# Minibinder interface with a Leptospiraceae anti-sigma factor antagonist

Target sequence: MSEDFRIFVDLAVSVPIIHIEGEITSEADETILEKYESIPEGKRDRVILNFQGTSYINSAGIATLISLITKASEAKRKIEFAGLNEHFRKVMDIVGLADFVLIHNSLQEALK

Starting binder sequence: MSKKEILMRVFRRIERNGGAELFLELIGEFPNVELVEKRESEEGVYFRLKIDGVPFEVYVRRQ

Structure prediction before any mutation:
Amino acid sequence: MSEDFRIFVDLAVSVPIIHIEGEITSEADETILEKYESIPEGKRDRVILNFQGTSYINSAGIATLISLITKASEAKRKIEFAGLNEHFRKVMDIVGLADFVLIHNSLQEALK
Amino acid sequence: MSKKEILMRVFRRIERNGGAELFLELIGEFPNVELVEKRESEEGVYFRLKIDGVPFEVYVRRQ
Repeated sequence: MSEDFRIFVDLAVSVPIIHIEGEITSEADETILEKYESIPEGKRDRVILNFQGTSYINSAGIATLISLITKASEAKRKIEFAGLNEHFRKVMDIVGLADFVLIHNSLQEALK
Repeated sequence: MSKKEILMRVFRRIERNGGAELFLELIGEFPNVELVEKRESEEGVYFRLKIDGVPFEVYVRRQ
């Protein structure tokens, strides 16, 4: 049960989805930002981060998410989260990221 | 919204929710944030920062 970090972009539906698997730590920051930047600019108005495969996040991972949210906010674009487990939801409440992103109960709900 | 504005709002939210240890770790992740002073008291931990050189004070209450 290795917790290898993997990120991939899913353009199969009209809203791009970035699927994140594994632990979101210091190794994630450039990769998440690179994947976001790989999405064509015309499709970045709304992007969903899918955390269903994520097991853990630390302070470096939180900093990466803040950087991503900042980049999107500066361009007046929307970032949304889906698939957070209970631990991640508590972390997001502590740092208050729900003030900046819409958090969905599931990926299926985000895609409605 | 600028990076500084988002950071200030996040830091203000942690102020109420507690977690001074998480806060200390988190501010270390941002090169544009400098910790100038940290003082502990029975009721909380006071942090004096500079964000892009601009003073910013946060008081993280003990839960």

The target is an anti-sigma factor antagonist from Leptospiraceae, or possibly one domain of it. The site spans a target helix running through S59, A63, I66 and T70, and a largely hydrophobic patch from D93 to F100. Helix 1 of the 63-residue binder lies across that patch and reaches target I66 and T70, while helix 2 and the following loop cover target S59 to I66.

However plausible they look, all structures and binding effects here are predicted, not measured. Each variant is built on and compared with the reference, the best design so far, which is initially the starting binder.

## Helix 1 at target I94, helix 2 at target S59

Variant 1 makes the change N17->H in helix 1, where asparagine rests on target I94 and hydrogen bonds to the backbone of D93 and I94. Predicted binding is weaker. Histidine only grazes those residues, probably because its ring cannot reproduce the amide's bonding geometry.

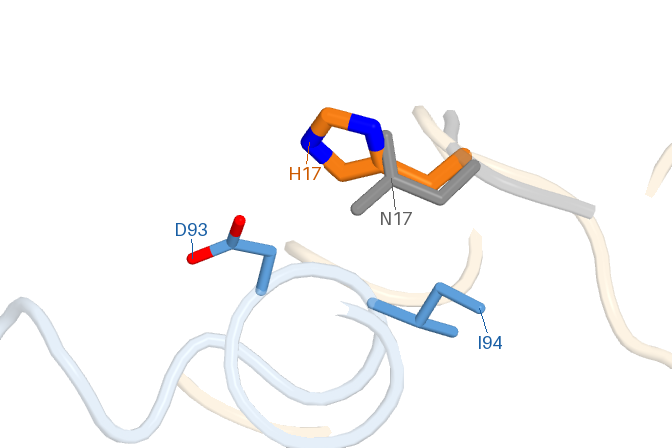
N17->H beside target D93 and I94, with the old side chain gray, the new one orange and target residues blue. Each close-up shows one of several predicted models, with close polar atoms joined by dashes; the text goes by what most predictions agree on, which may be fewer bonds.

Variant 2 pairs I14->V, against target V95, with E29->F, where glutamate hydrogen bonds to target S59 and touches A60 and A63. Computed binding goes up, making this the reference. Both new side chains keep their neighbors, and binder E25 takes over the bond to S59. Binder K3 and R13 gain hydrogen bonds, while N17 loses its own and V10 leaves target V95. Neither change can be credited alone.

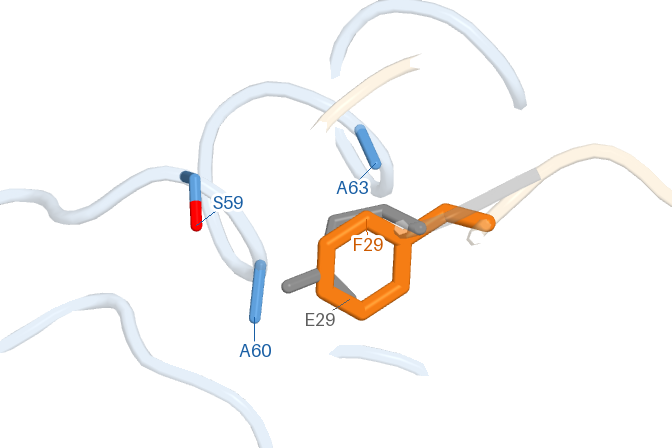
E29->F with target S59, A60 and A63.

Variant 3 combines I6->Y, at a contact with target T70 and F100, and E25->Q, at the hydrogen bond to target S59. It comes out far behind in the prediction, with no reliable placement on the target. Tyrosine may be too bulky here, though the glutamine could contribute.

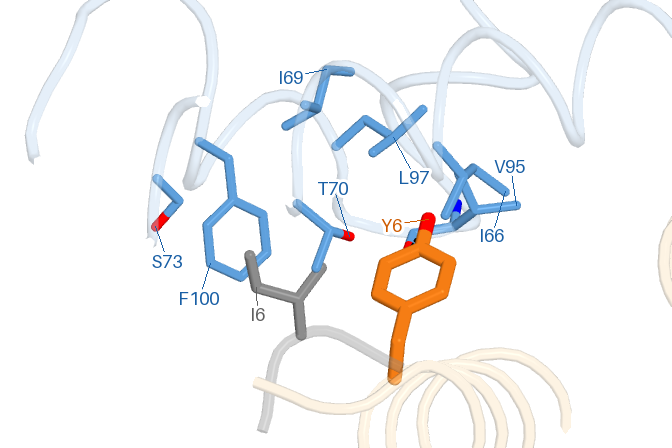
I6->Y among target I66, T70, L97 and F100.

Variant 4 carries F29->L and F30->Y. The first ring covers target S59, A60 and A63, and the second meets A63 and I66. Computed binding drops sharply, and the docking becomes uncertain. One possible cost is burying the tyrosine hydroxyl against nonpolar side chains.

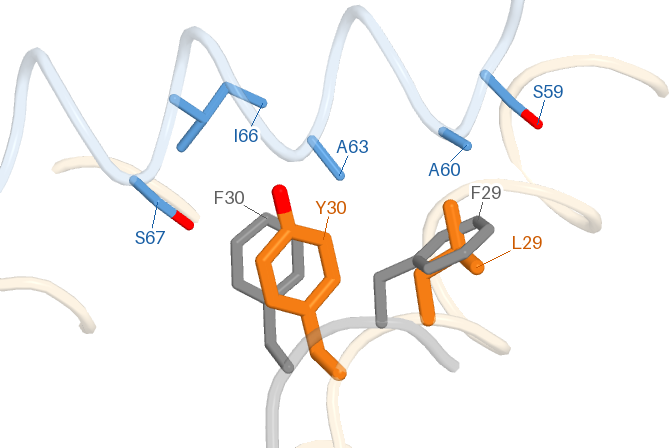
F29->L and F30->Y along target S59, A60, A63 and I66.

Variant 5 tries F29->L with I6->V, shortening the side chain on target T70 and F100. Predicted binding is weaker. Valine keeps both partners, while leucine loses target A60, so thinner packing at either position may be responsible. The milder loss suggests that F30->Y added to the trouble in variant 4.

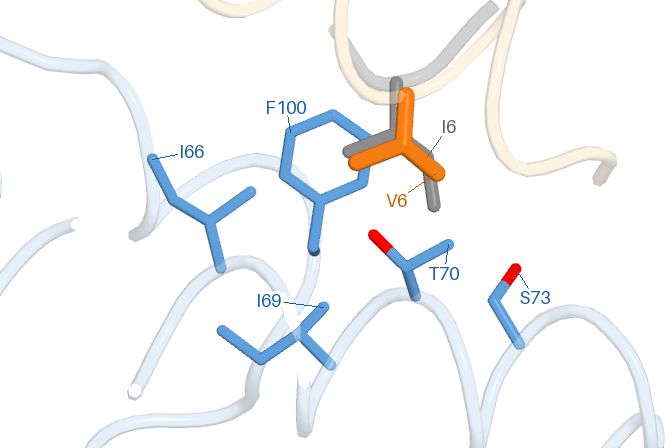
I6->V near target I66, T70 and F100.

## Helix 1 along target T70 and the G96 loop

Variant 6 brings together K3->R, R13->S and L22->R. Binder K3 touches target T70 and has a backbone hydrogen bond with E74, while binder L22 sits on target S59. Binder R13 lies over target V95 and G96, bonds to the D93 backbone and forms a salt bridge with D99. Predicted binding is far weaker, and no dependable complex emerges. A charge replacing leucine may disturb helix 2 packing.

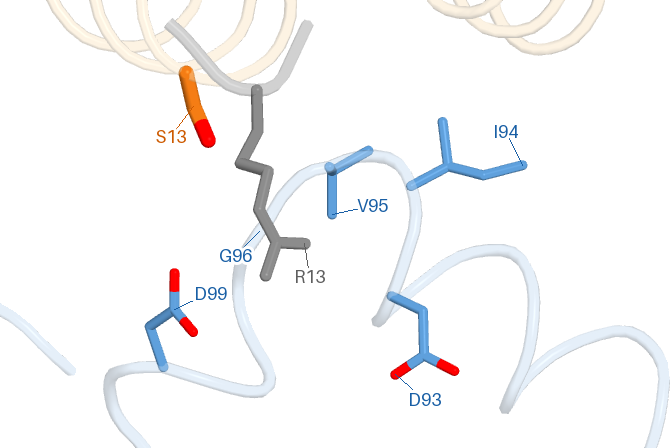
R13->S beside target D93 to G96 and D99.

Variant 7 takes K3->R, by target T70 and E74, with N17->H, on target I94. Computed binding is about unchanged. Arginine keeps lysine's contacts, histidine brushes I94, and binder R13 loses its salt bridge. Histidine may cost less than in variant 1 because this reference already lacks the N17 hydrogen bonds.

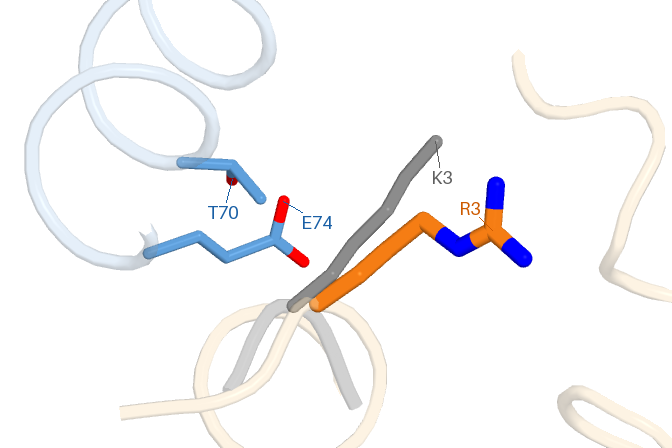
K3->R with target T70 and E74.

Variant 8 isolates R13->S, removing the arginine that reaches target D93 and D99. The prediction is roughly level, so the reference stays. Serine touches target V95 and hydrogen bonds to the backbone of I94 and G96, apparently offsetting the lost contacts. With K3->R also tolerated, L22->R becomes the likeliest cause of the loss in variant 6.

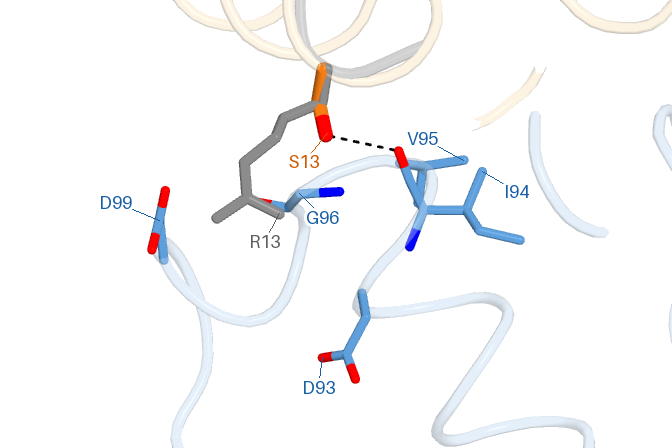
R13->S with target D93, I94, V95, G96 and D99.

Variant 9 joins the same R13->S to F29->E, over target S59, A60 and A63, and V58->A, in a strand with no steady target contact. It comes out ahead in the prediction, and all three changes carry forward. Serine bonds as in variant 8, and E29 regains its bond to target S59, while binder E25 and K3 lose their hydrogen bonds. Since serine alone is neutral, the gain probably involves the other changes or the combination.

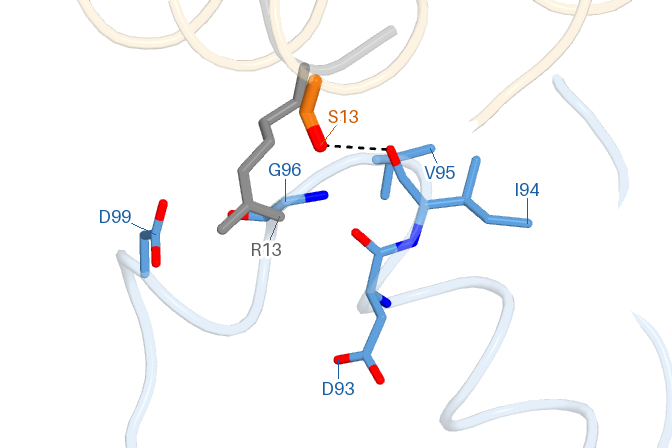
R13->S against target I94, V95 and G96, with D93 and D99.

Variant 10 reverses a charge with K3->E, where lysine leans on target T70. Computed binding holds about steady, and the change is not kept. Glutamate makes the same contact, suggesting that charge matters little here.

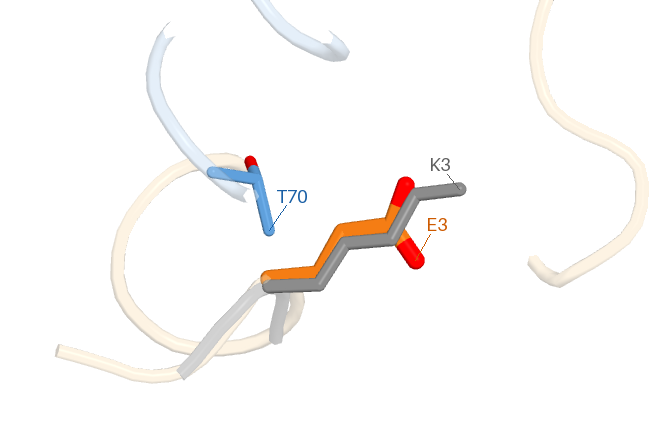
K3->E next to target T70.

Variant 11 has L7->V, at a glancing contact with target I66, and S13->D, at the bonds to the target's I94 and G96 backbone. Computed binding goes down. Valine has no steady contact, and aspartate touches target V95 and G96 without serine's bonds. It also sits near target D99, so repulsion is a plausible contributor.

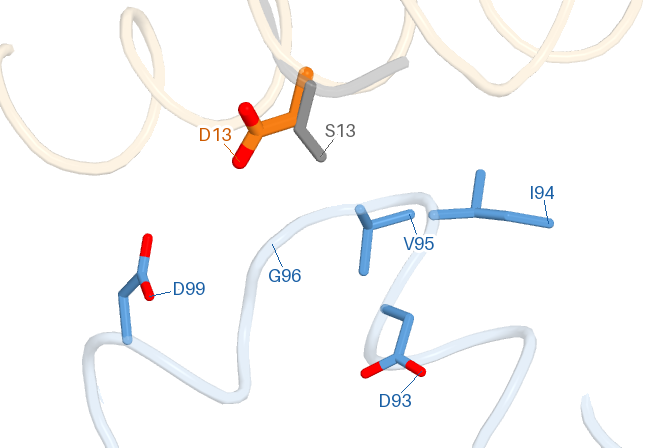
S13->D near target V95, G96 and D99.

## The hydrophobic face at target I62, I66 and F100

Variant 12 introduces L7->E near target I66, S13->L at the target's G96 loop, and L26->R, where leucine covers target S59 and I62. It falls far behind in the prediction, with no trustworthy bound arrangement. Charging two hydrophobic positions and removing serine's hydroxyl could each do harm.

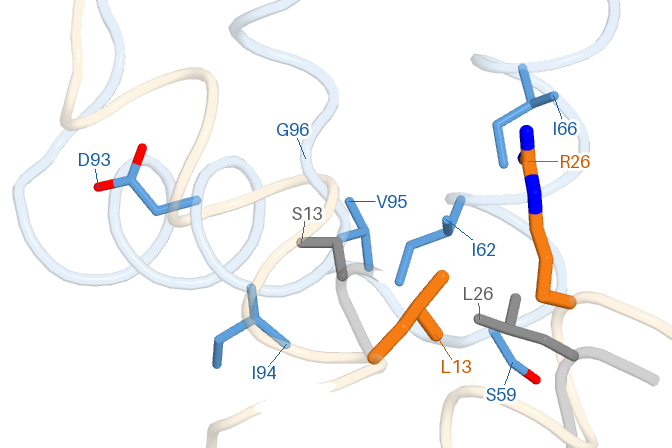
L26->R and S13->L overlaid on the reference pose, with target S59, I62, I66 and D93 to G96.

Variant 13 consists of R9->K, E25->I and F30->H. The old residues respectively touch target F100, skim S59, and rest on A63 and I66. Predicted binding is much weaker, and the binder's position is unresolved. As in variant 4, a more polar ring at position 30 is a suspect, but neither variant isolates it.

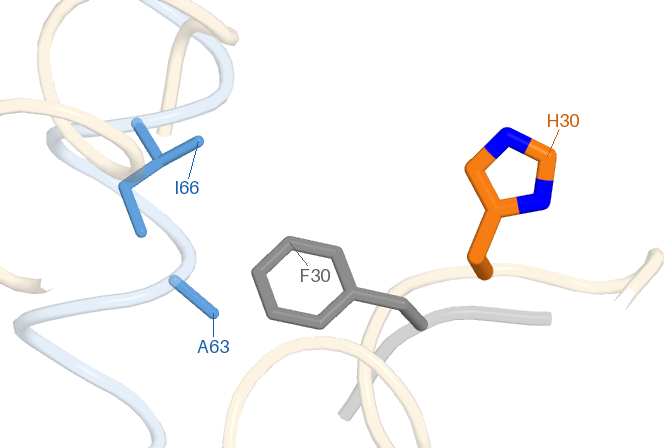
F30->H overlaid on the reference pose, with target A63 and I66.

Variant 14 changes only I6->Q, against target T70 and F100. Computed binding declines. Glutamine retains both neighbors and adds a hydrogen bond to T70, while binder M1 loses its backbone bond with target S73. The new bond seems a poor trade for isoleucine's hydrophobic fit.

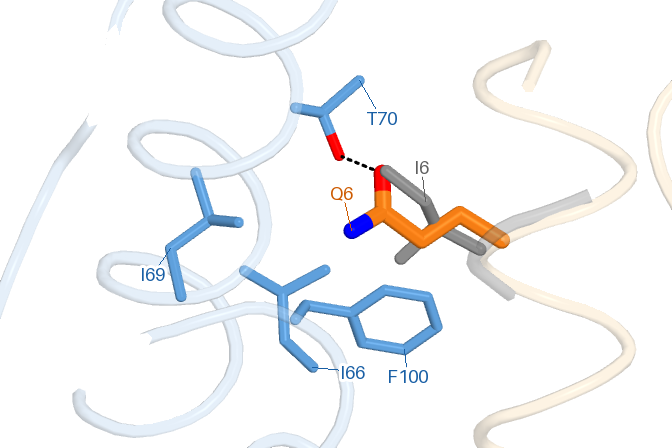
I6->Q among target I66, I69, T70 and F100.

## Around target I94 and the interface rim

Variant 15 makes K3->L on target T70, S13->L at the target's G96 loop, and N17->Y on target I94. Computed binding goes down steeply. Both leucines make only faint contacts, and tyrosine has no steady partner. Bulky groups replacing small polar ones may keep helix 1 from settling against the target backbone.

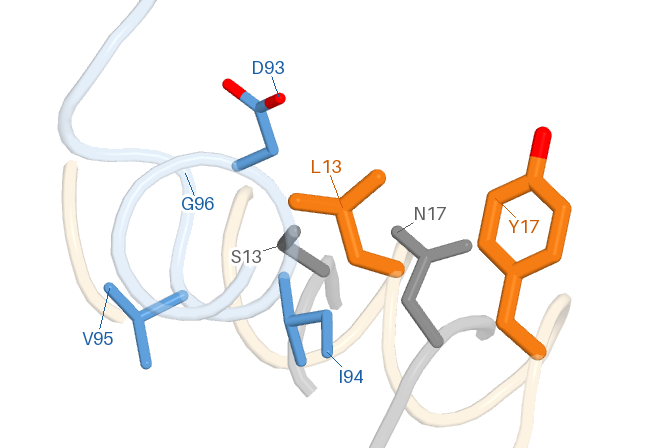
S13->L and N17->Y beside target D93 to G96.

Variant 16 applies V14->I, restoring the starting residue where valine touches target V95. Predicted binding is stronger, and this becomes the reference. Isoleucine contacts both target I94 and V95, its backbone bonds to that of I94, and binder N17 regains its I94 bond. The extra carbon appears to seat this part of the helix better.

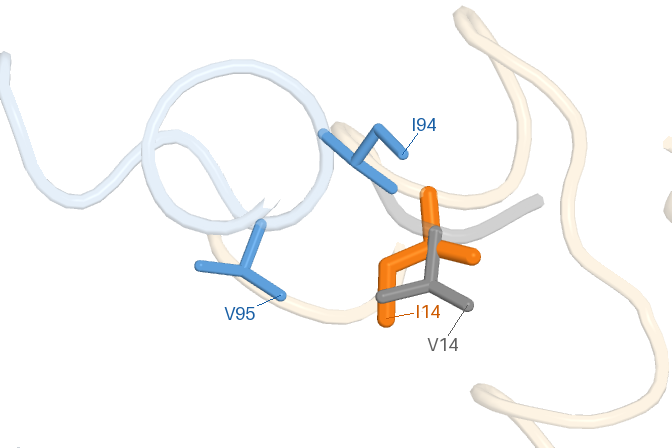
V14->I with target I94 and V95.

Variant 17 combines M1->Q, S13->R and Q63->R. Binder M1 contacts target S73 and F100, binder S13 bonds to target I94 and G96, and binder Q63 grazes target I94. It comes out behind in the prediction. Glutamine keeps methionine's contacts, R63 has no steady partner, and binder R13 and R9 both form salt bridges with target D99. These may not repay the lost backbone bonds of binder S13 and I14, although the terminal changes could also matter.

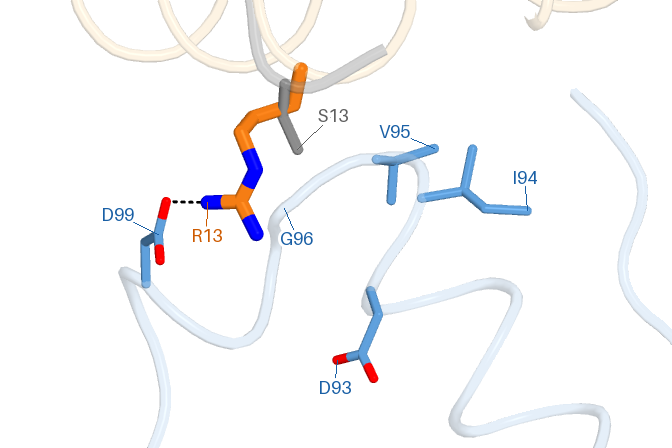
S13->R near target I94, G96 and D99.

Variant 18 tests Q63->M at the binder's C terminus, in light contact with target I94. Predicted binding is about the same, leaving the reference in place. Methionine is equally peripheral, which probably explains the indifference.

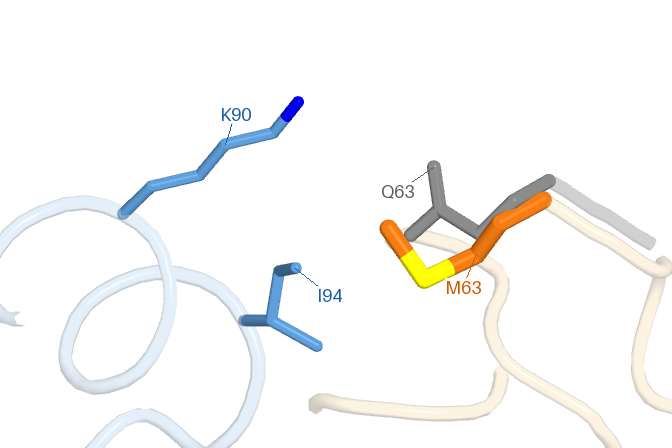
Q63->M with target K90 and I94.

Variant 19 makes E25->R, where glutamate only skims target S59. Computed binding goes down. Arginine skims the same residue, so the contacts do not explain the loss.

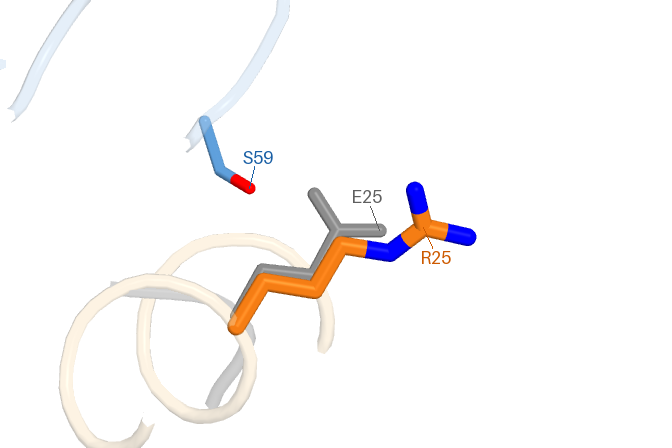
E25->R beside target S59.

## The whole interface

The best design is variant 16: MSKKEILMRVFRSIERNGGAELFLELIGEFPNVELVEKRESEEGVYFRLKIDGVPFEAYVRRQ

Its predicted binding is far stronger than the starting binder's, and its interface is modelled with confidence. Positions 14 and 29 return to their starting residues, leaving only R13->S and V58->A. Their shares are unresolved: serine alone is neutral in an earlier reference, and the alanine, never tested alone, has no steady target contact.

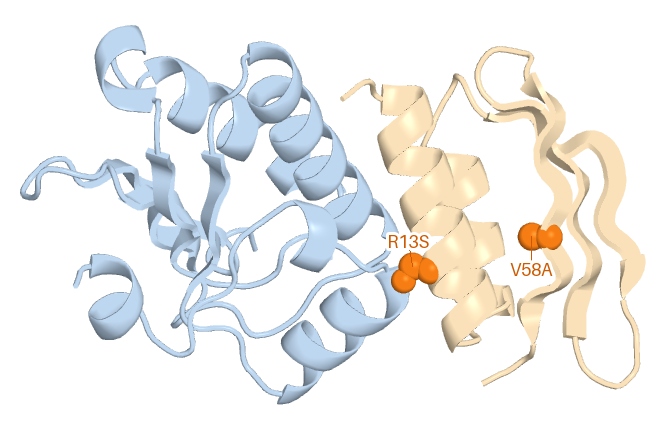
The final complex, with the target pale blue, the binder pale orange and side chains that differ from the start as orange spheres.

The predictions favor a hydrophobic binder face: I6 on target T70 and F100, V10 on target I66, I14 on target I94 and V95, L26 on target I62, and F30 on target A63 and I66. Single changes support isoleucine at positions 6 and 14. The case for L26 and F30 rests on combined changes, and V10 is untested.

Beside that face, they favor compact hydrogen bonding residues, binder S13 and N17, against the target backbone around I94 and G96. The best design also bonds to target S59 through E29, though phenylalanine is accommodated there. Binder positions 3 and 63 tolerate some variation.

The predictions disfavor glutamine at binder position 6, arginine at 25, and histidine at 17 when it displaces hydrogen bonds. Less directly, they argue against tyrosine at 6, aspartate or leucine at 13, arginine at 22 or 26, and polar rings at 30.